# Mutating a nanobody against a DUF2577 domain-containing protein

The nanobody covered a surface of strands and adjoining loops on a DUF2577 domain-containing protein from Bacilli. This surface was rich in aspartate and glutamate, with leucines, prolines, tyrosines and a few basic side chains among them.

Target sequence: MDQYLTIEKFNKLLTKWNGKKVRVVKQEIDDCDELIIDLRAVTYESNPHRLDEYTPLHSLQLNGTGQVENSAQNMEQLPSSVYEIPLEDSSLYQFDGSRFSLTTDRGIYTIEVIE

Starting nanobody: QVQLQESGGGLVQPGGSLRLSCAASGFSFRLDDMSWVRQAPGEGREWVSYISWSGAYTYYADSVKGRFTIARDNVKNTLYLLMDSLKSDDTAVYYCARHRFNFLPSRNLGSLKVWGQGTQVTVSS

Every gain, loss or tie described here, like every structure, was estimated by computation and not measured. Each step mutated the reference, meaning the best design so far, and was compared with it.

## Step 1: W53Y and L104R

W53Y in CDR2 and L104R in CDR3 left predicted affinity about unchanged, and neither was kept. Tyr53 preserved most of the tryptophan's packing but lost its contact with target Ser59 and its hydrogen bond to Glu84. Arg104 added a salt bridge to that glutamate and packed against target Val82, while binder Arg30 lost its bridge to target Asp105. Gains and losses may have cancelled.

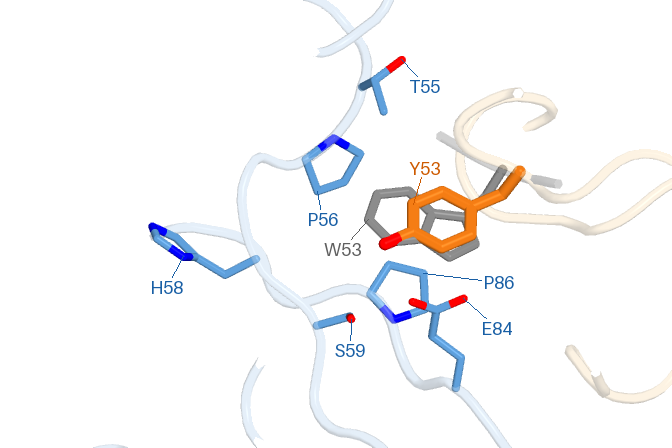
W53Y near target Thr55, Pro56, Glu84 and Pro86, with the old side chain in gray, the new in orange and target residues in blue. Here and below, any dashes link polar atoms that lie close in one sampled model; the description keeps to bonds found in a majority of the models.

## Step 2: W53Y and H99L

With W53Y and the CDR3 mutation H99L, the design came out far behind in the prediction. It could not be placed reliably on the target. His99 had bonded to target Arg106 through its backbone, which leucine could also do, so the contacts did not explain the loss.

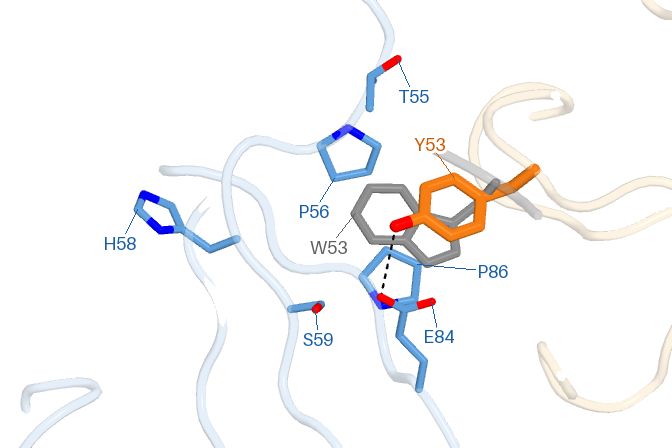
W53Y beside target Thr55, Pro56, Ser59 and Glu84.

## Step 3: D32Y and H99L

Predicted affinity decreased sharply when D32Y in CDR1 accompanied H99L. No dependable binding arrangement emerged. Tyrosine could not reproduce the salt bridge from Asp32 to target Arg106, but H99L had now appeared in two large losses, and either mutation could have contributed.

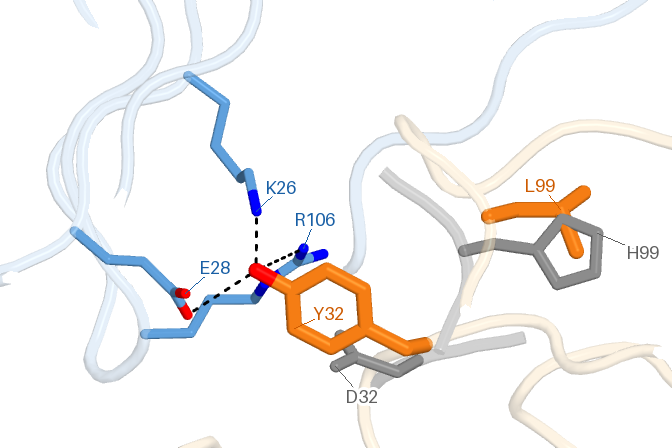
D32Y and H99L with target Lys26, Glu28 and Arg106.

## Step 4: S28H, R30Y and N102F

The variant carrying S28H and R30Y in CDR1 and N102F in CDR3 was far inferior by the score. Its position on the target was uncertain. Ser28 had been peripheral, but Arg30 had paired with target Glu88 and Asp105, and Asn102 had hydrogen-bonded to target Glu84 and Arg106. Aromatic rings were probably poor substitutes for these polar links.

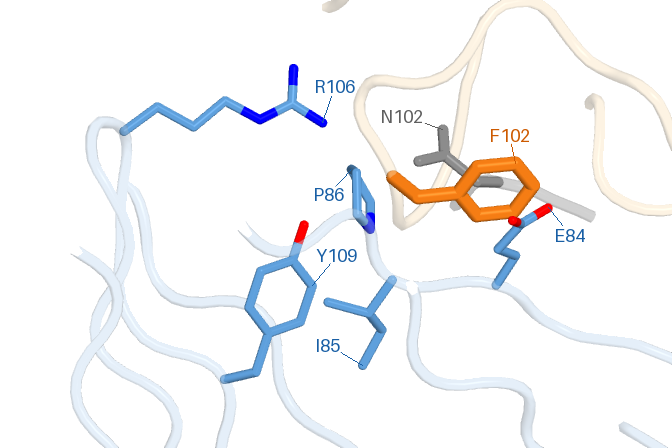
N102F among target Glu84, Pro86 and Arg106.

## Step 5: N102Q and L104Q

N102Q with L104Q came out behind in the prediction. Gln102 retained the backbone pairing with target Glu84 but lost the asparagine's other hydrogen bonds, to Glu84 and Arg106. Gln104 lay against target Leu78, Ser80 and Tyr83 and made new hydrogen bonds, yet its backbone no longer paired with that of target Val82. The new contacts may have come at the expense of CDR3's alignment along the target strand.

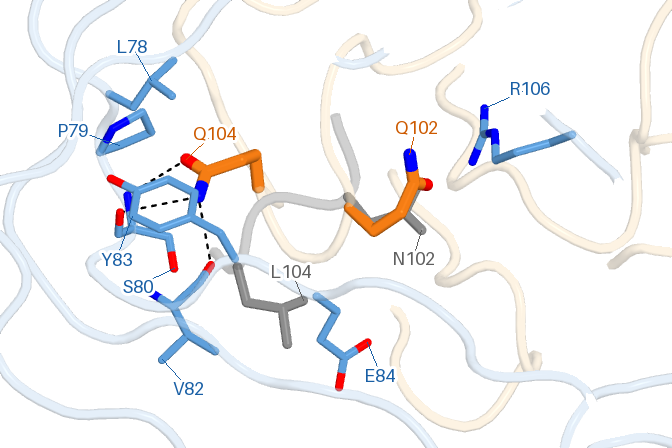
N102Q and L104Q with target Ser80, Val82, Tyr83, Glu84 and Arg106.

## Step 6: D32Y, L104R and N108S

Combining D32Y with L104R and N108S in CDR3 greatly decreased predicted affinity. The modelled complex was too uncertain to show new contacts. Asn108 had only grazed target Glu76 and Leu78, and L104R had been tolerated in step 1. Removing the salt bridge from Asp32 to target Arg106 was therefore a plausible cause, though not an isolated one.

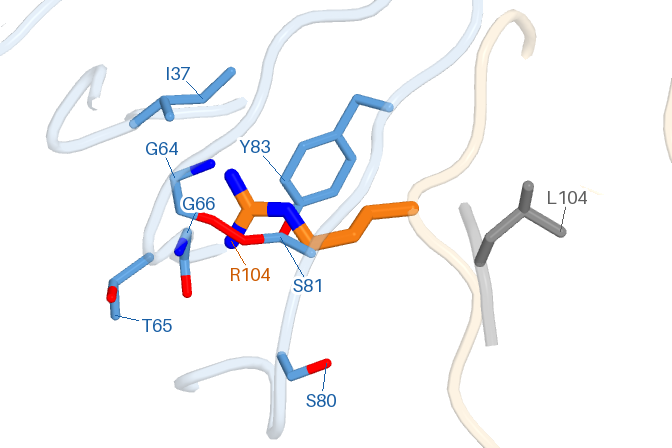
L104R near target Ser80, Ser81 and Tyr83, with the variant laid onto the earlier design's pose.

## Step 7: F103I and L104R

The adjacent CDR3 mutations F103I and L104R increased predicted affinity, and this design became the reference. Phe103 had rested on target Leu78, Ser80 and Tyr83, whereas the smaller isoleucine kept only Leu78. Arg104 preserved the backbone pairing with target Val82, packed against that residue and formed a salt bridge with Glu84. A positive charge seemed well suited to this acidic strand, although step 1 showed that it did not guarantee a gain.

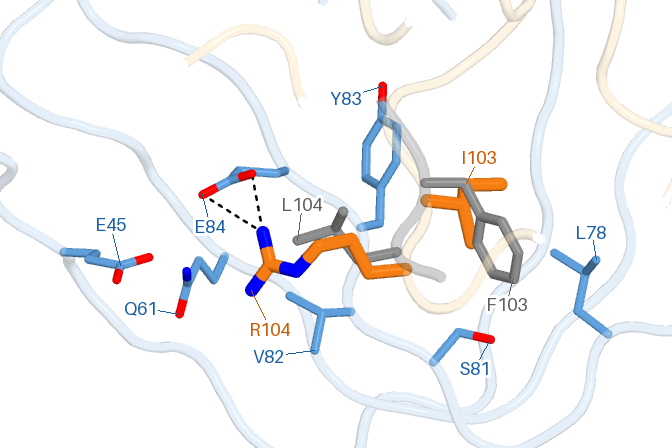
F103I and L104R against target Leu78, Val82, Tyr83 and Glu84.

## Step 8: L31F and N102S

L31F in CDR1, together with N102S, was inferior to the new reference by the score. Phe31 kept the leucine's contacts with target Pro56, Pro86, Glu88 and Arg106 and added Asp105. Ser102 still paired backbone to backbone with target Glu84 but lost the asparagine's additional bond to that backbone. Serine may have been too short for this bond, as glutamine may have been too long.

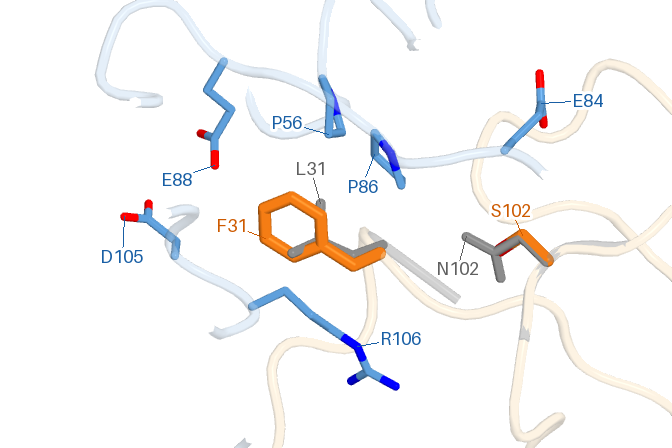
L31F and N102S with target Pro56, Glu84, Pro86 and Asp105.

## Step 9: S54R and R100M

S54R in CDR2 and R100M in CDR3 put the design far behind in the prediction. It had no trustworthy placement. Methionine removed the charge with which Arg100 had paired with target Asp33, while Arg54 added bulk where serine had just brushed target Asn47, Leu51 and Thr55. Either could have disrupted the fit.

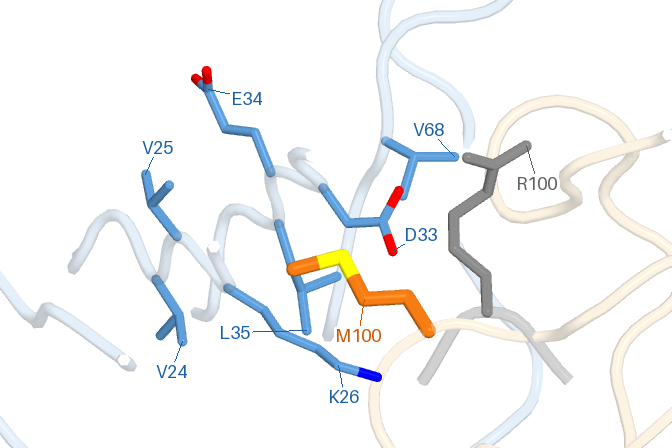
R100M near target Lys26, Asp33 and Leu35.

## Step 10: D32Y, I103L and G110S

A large decrease in predicted affinity followed D32Y, I103L and the CDR3 mutation G110S. In the reference, Asp32 had bridged to target Arg106, Ile103 had touched target Leu78, and Gly110 had sat loosely near target Asn70 and Glu76. The variant settled into no reliable orientation, so the cause remained unclear.

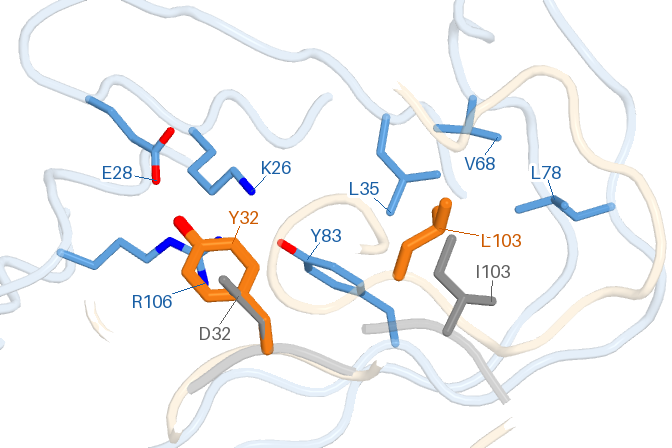
I103L and D32Y laid onto the earlier design's pose, with target Glu28, Leu78, Tyr83 and Arg106.

## Step 11: L31N, D32Y and I103L

The combination of L31N, D32Y and I103L came out behind in the prediction. Asn31 gained hydrogen bonds to target Glu88 and Arg106 but gave up packing on Pro56 and Glu88. Tyr32 replaced the salt bridge to target Arg106 with packing and bonded to target Glu28, while Leu103 touched target Tyr83 in place of Leu78. The new polar contacts may not have repaid the lost charge pair and nonpolar cover.

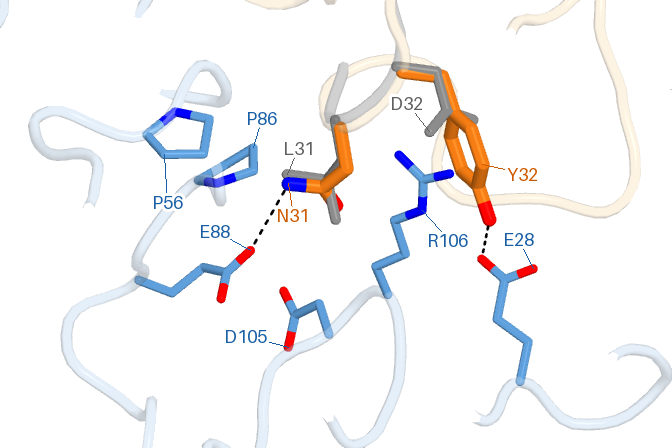
L31N and D32Y with target Glu28, Pro56, Glu88 and Arg106.

## Step 12: S28P, G110S and S111L

S28P in CDR1 with G110S and S111L in CDR3 proved superior by the score, and all three entered the reference. None of the old residues had held a firm contact. Now Pro28 leaned on target Arg106, Ser110 hydrogen-bonded to target Glu76, and Leu111 covered target Val68 and Leu78.

Nearby, binder Ile103 shifted from target Leu78 to Tyr83, binder Asn108 reached Leu78, and binder Phe101 left Val68. Putting idle positions to use probably helped, though their separate shares were unknown.

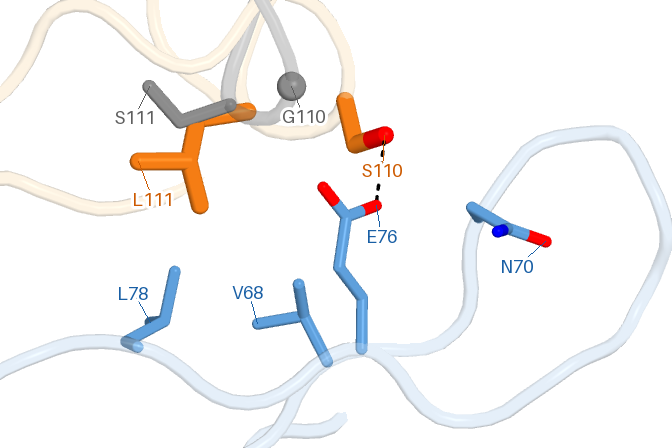
G110S and S111L facing target Val68, Asn70, Glu76 and Leu78.

## Step 13: W53Y, I103F and L111N

Predicted affinity decreased steeply with W53Y, I103F and L111N. Tyr53 again lacked the contact with target Ser59 and the hydrogen bond to Glu84. Phe103 touched more of the target than isoleucine had, but Asn111 let go of target Val68 and Leu78, and binder Arg104 stopped packing on target Val82. Withdrawing the leucine from its hydrophobic patch was a likely contributor.

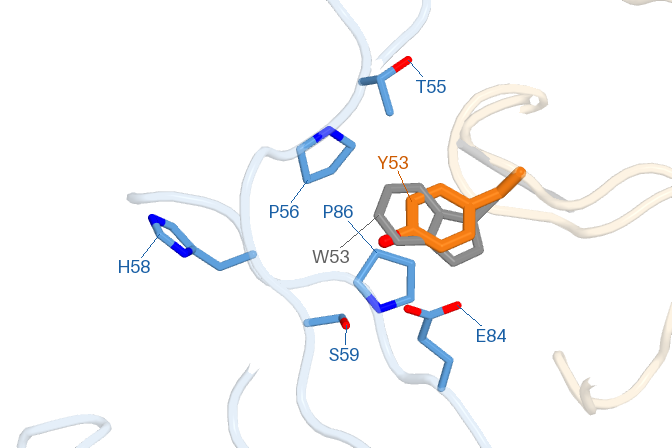
W53Y with target Pro56, Ser59, Glu84 and Pro86.

## Step 14: D32Y and I103L

The pair D32Y and I103L was markedly inferior by the score. No credible complex was obtained. Asp32 had formed its salt bridge with target Arg106, and Ile103 had fitted against target Leu35 and Tyr83. Leucine branches differently and may have suited that site less well, but its effect could not be separated from that of D32Y.

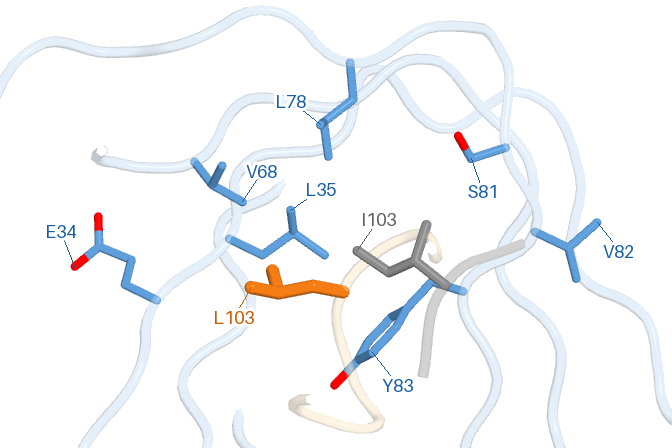
I103L laid onto the earlier design's pose, near target Leu35, Leu78 and Tyr83.

## Step 15: P28S, R104L and S110G

P28S, R104L and S110G restored three starting residues, and the design came out behind in the prediction. Ser28 scarcely reached target Arg106, and Gly110 offered no hydrogen bond to target Glu76. Leu104 kept the backbone pairing with target Val82 but lost the packing there and the salt bridge to Glu84. This supported the value of the three removed side chains as a group.

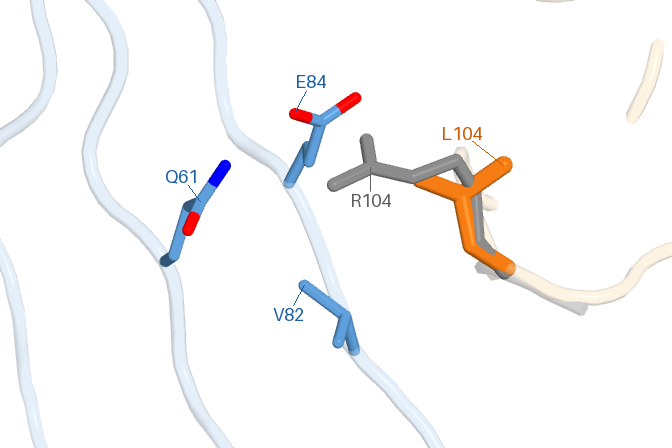
R104L beside target Gln61, Val82 and Glu84.

## Step 16: D32Y and N108S

D32Y with N108S came out ahead in the prediction, and both were carried into the reference. Tyr32 gave up the salt bridge to target Arg106 but still packed there and hydrogen-bonded to target Glu28. Ser108 exchanged packing on target Leu78 for a hydrogen bond to Glu76. Binder Pro28, Leu31 and Trp53 each lost some packing.

Both mutations had been part of the large loss in step 6, so their effect apparently depended on the surrounding sequence. The contacts acquired since then may have made the salt bridge dispensable.

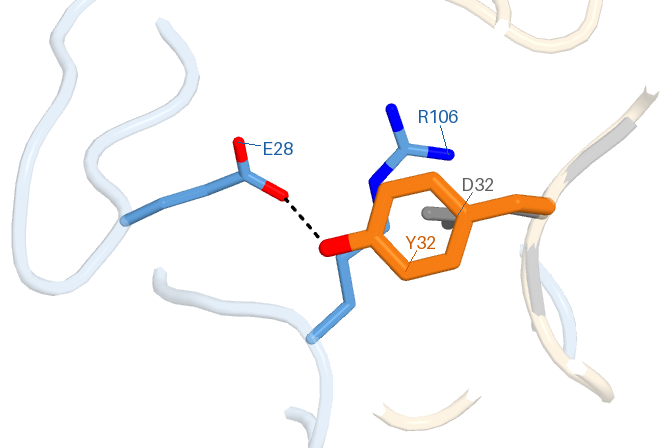
D32Y with target Glu28 and Arg106.

## Step 17: S54T and R100Q

S54T and R100Q strongly decreased predicted affinity. Thr54 gained packing on target Asn47 and Thr55. Gln100 kept its backbone bonds to target Lys26 and Arg106 and still lay against target Asp33, but the salt bridge to that aspartate and a bond to the backbone of target Glu69 were gone. As in step 9, the missing charge was a likely cause, although binder position 54 changed both times.

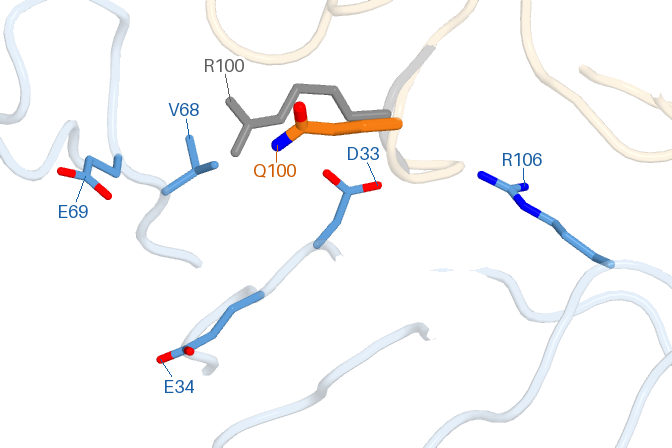
R100Q near target Asp33, Glu69 and Arg106.

## Step 18: R100W, R104E and K113N

With R100W, R104E and K113N, all in CDR3, the design fell far behind in the prediction. It could not be positioned with confidence. Arg100 had paired with target Asp33, Arg104 with target Glu45 and Glu84, and Lys113 with target Asp31. Removing these positive charges, and introducing a negative one near two glutamates, probably spoiled the electrostatic match.

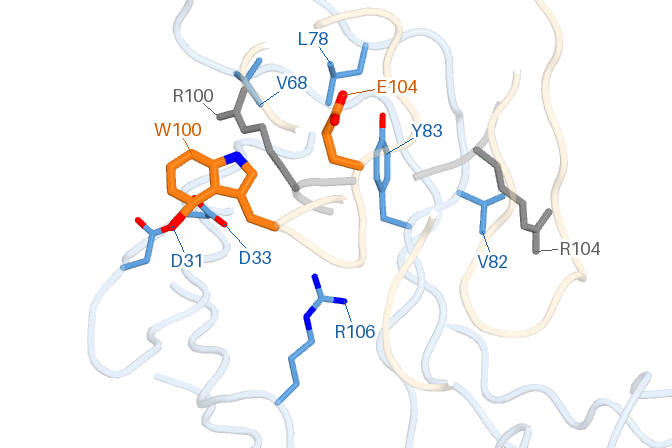
R100W and R104E with target Asp31, Asp33, Val82 and Tyr83.

## The resulting design

The reference from step 16 was the best overall and came out far ahead of the start in the prediction, with a confidently modelled interface. It carried S28P, D32Y, F103I, L104R, N108S, G110S and S111L.

Final sequence: QVQLQESGGGLVQPGGSLRLSCAASGFPFRLYDMSWVRQAPGEGREWVSYISWSGAYTYYADSVKGRFTIARDNVKNTLYLLMDSLKSDDTAVYYCARHRFNIRPSRSLSLLKVWGQGTQVTVSS

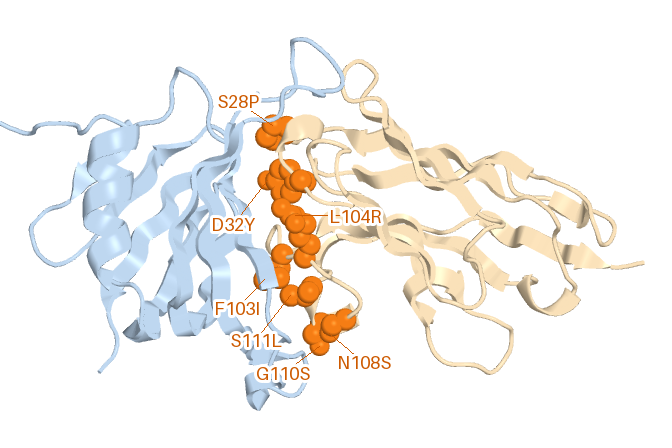
The whole final complex, with the target in pale blue, the binder in pale orange and side chains that differ from the start as orange spheres.

## What the predictions favored

The predictions favored positive side chains opposite the target's acids: binder Arg100 at target Asp33, Arg104 at Glu45 and Glu84, Lys113 at Asp31, and Arg30 at Glu88 and Asp105. They also favored CDR3 backbone pairing with target Val82 and Glu84, with asparagine at binder position 102.

Hydrophobic residues supplied the packing. Binder Leu31 and Trp53 covered target Pro56 and Pro86, while binder Phe101, Ile103 and Leu111 together covered target Leu35, Tyr83, Val68 and Leu78. Hydroxyl groups completed the interface, with binder Ser108 and Ser110 bonding to target Glu76 and binder Tyr32 to target Glu28. That tyrosine was favored only alongside the other retained mutations.

Designs fared worse when they removed the basic residues, replaced binder His99 or Asn102, made Leu31 or Leu111 polar, or put leucine at position 103. These changes were always tested in combination, so each is a likely hazard to avoid rather than a proven cause.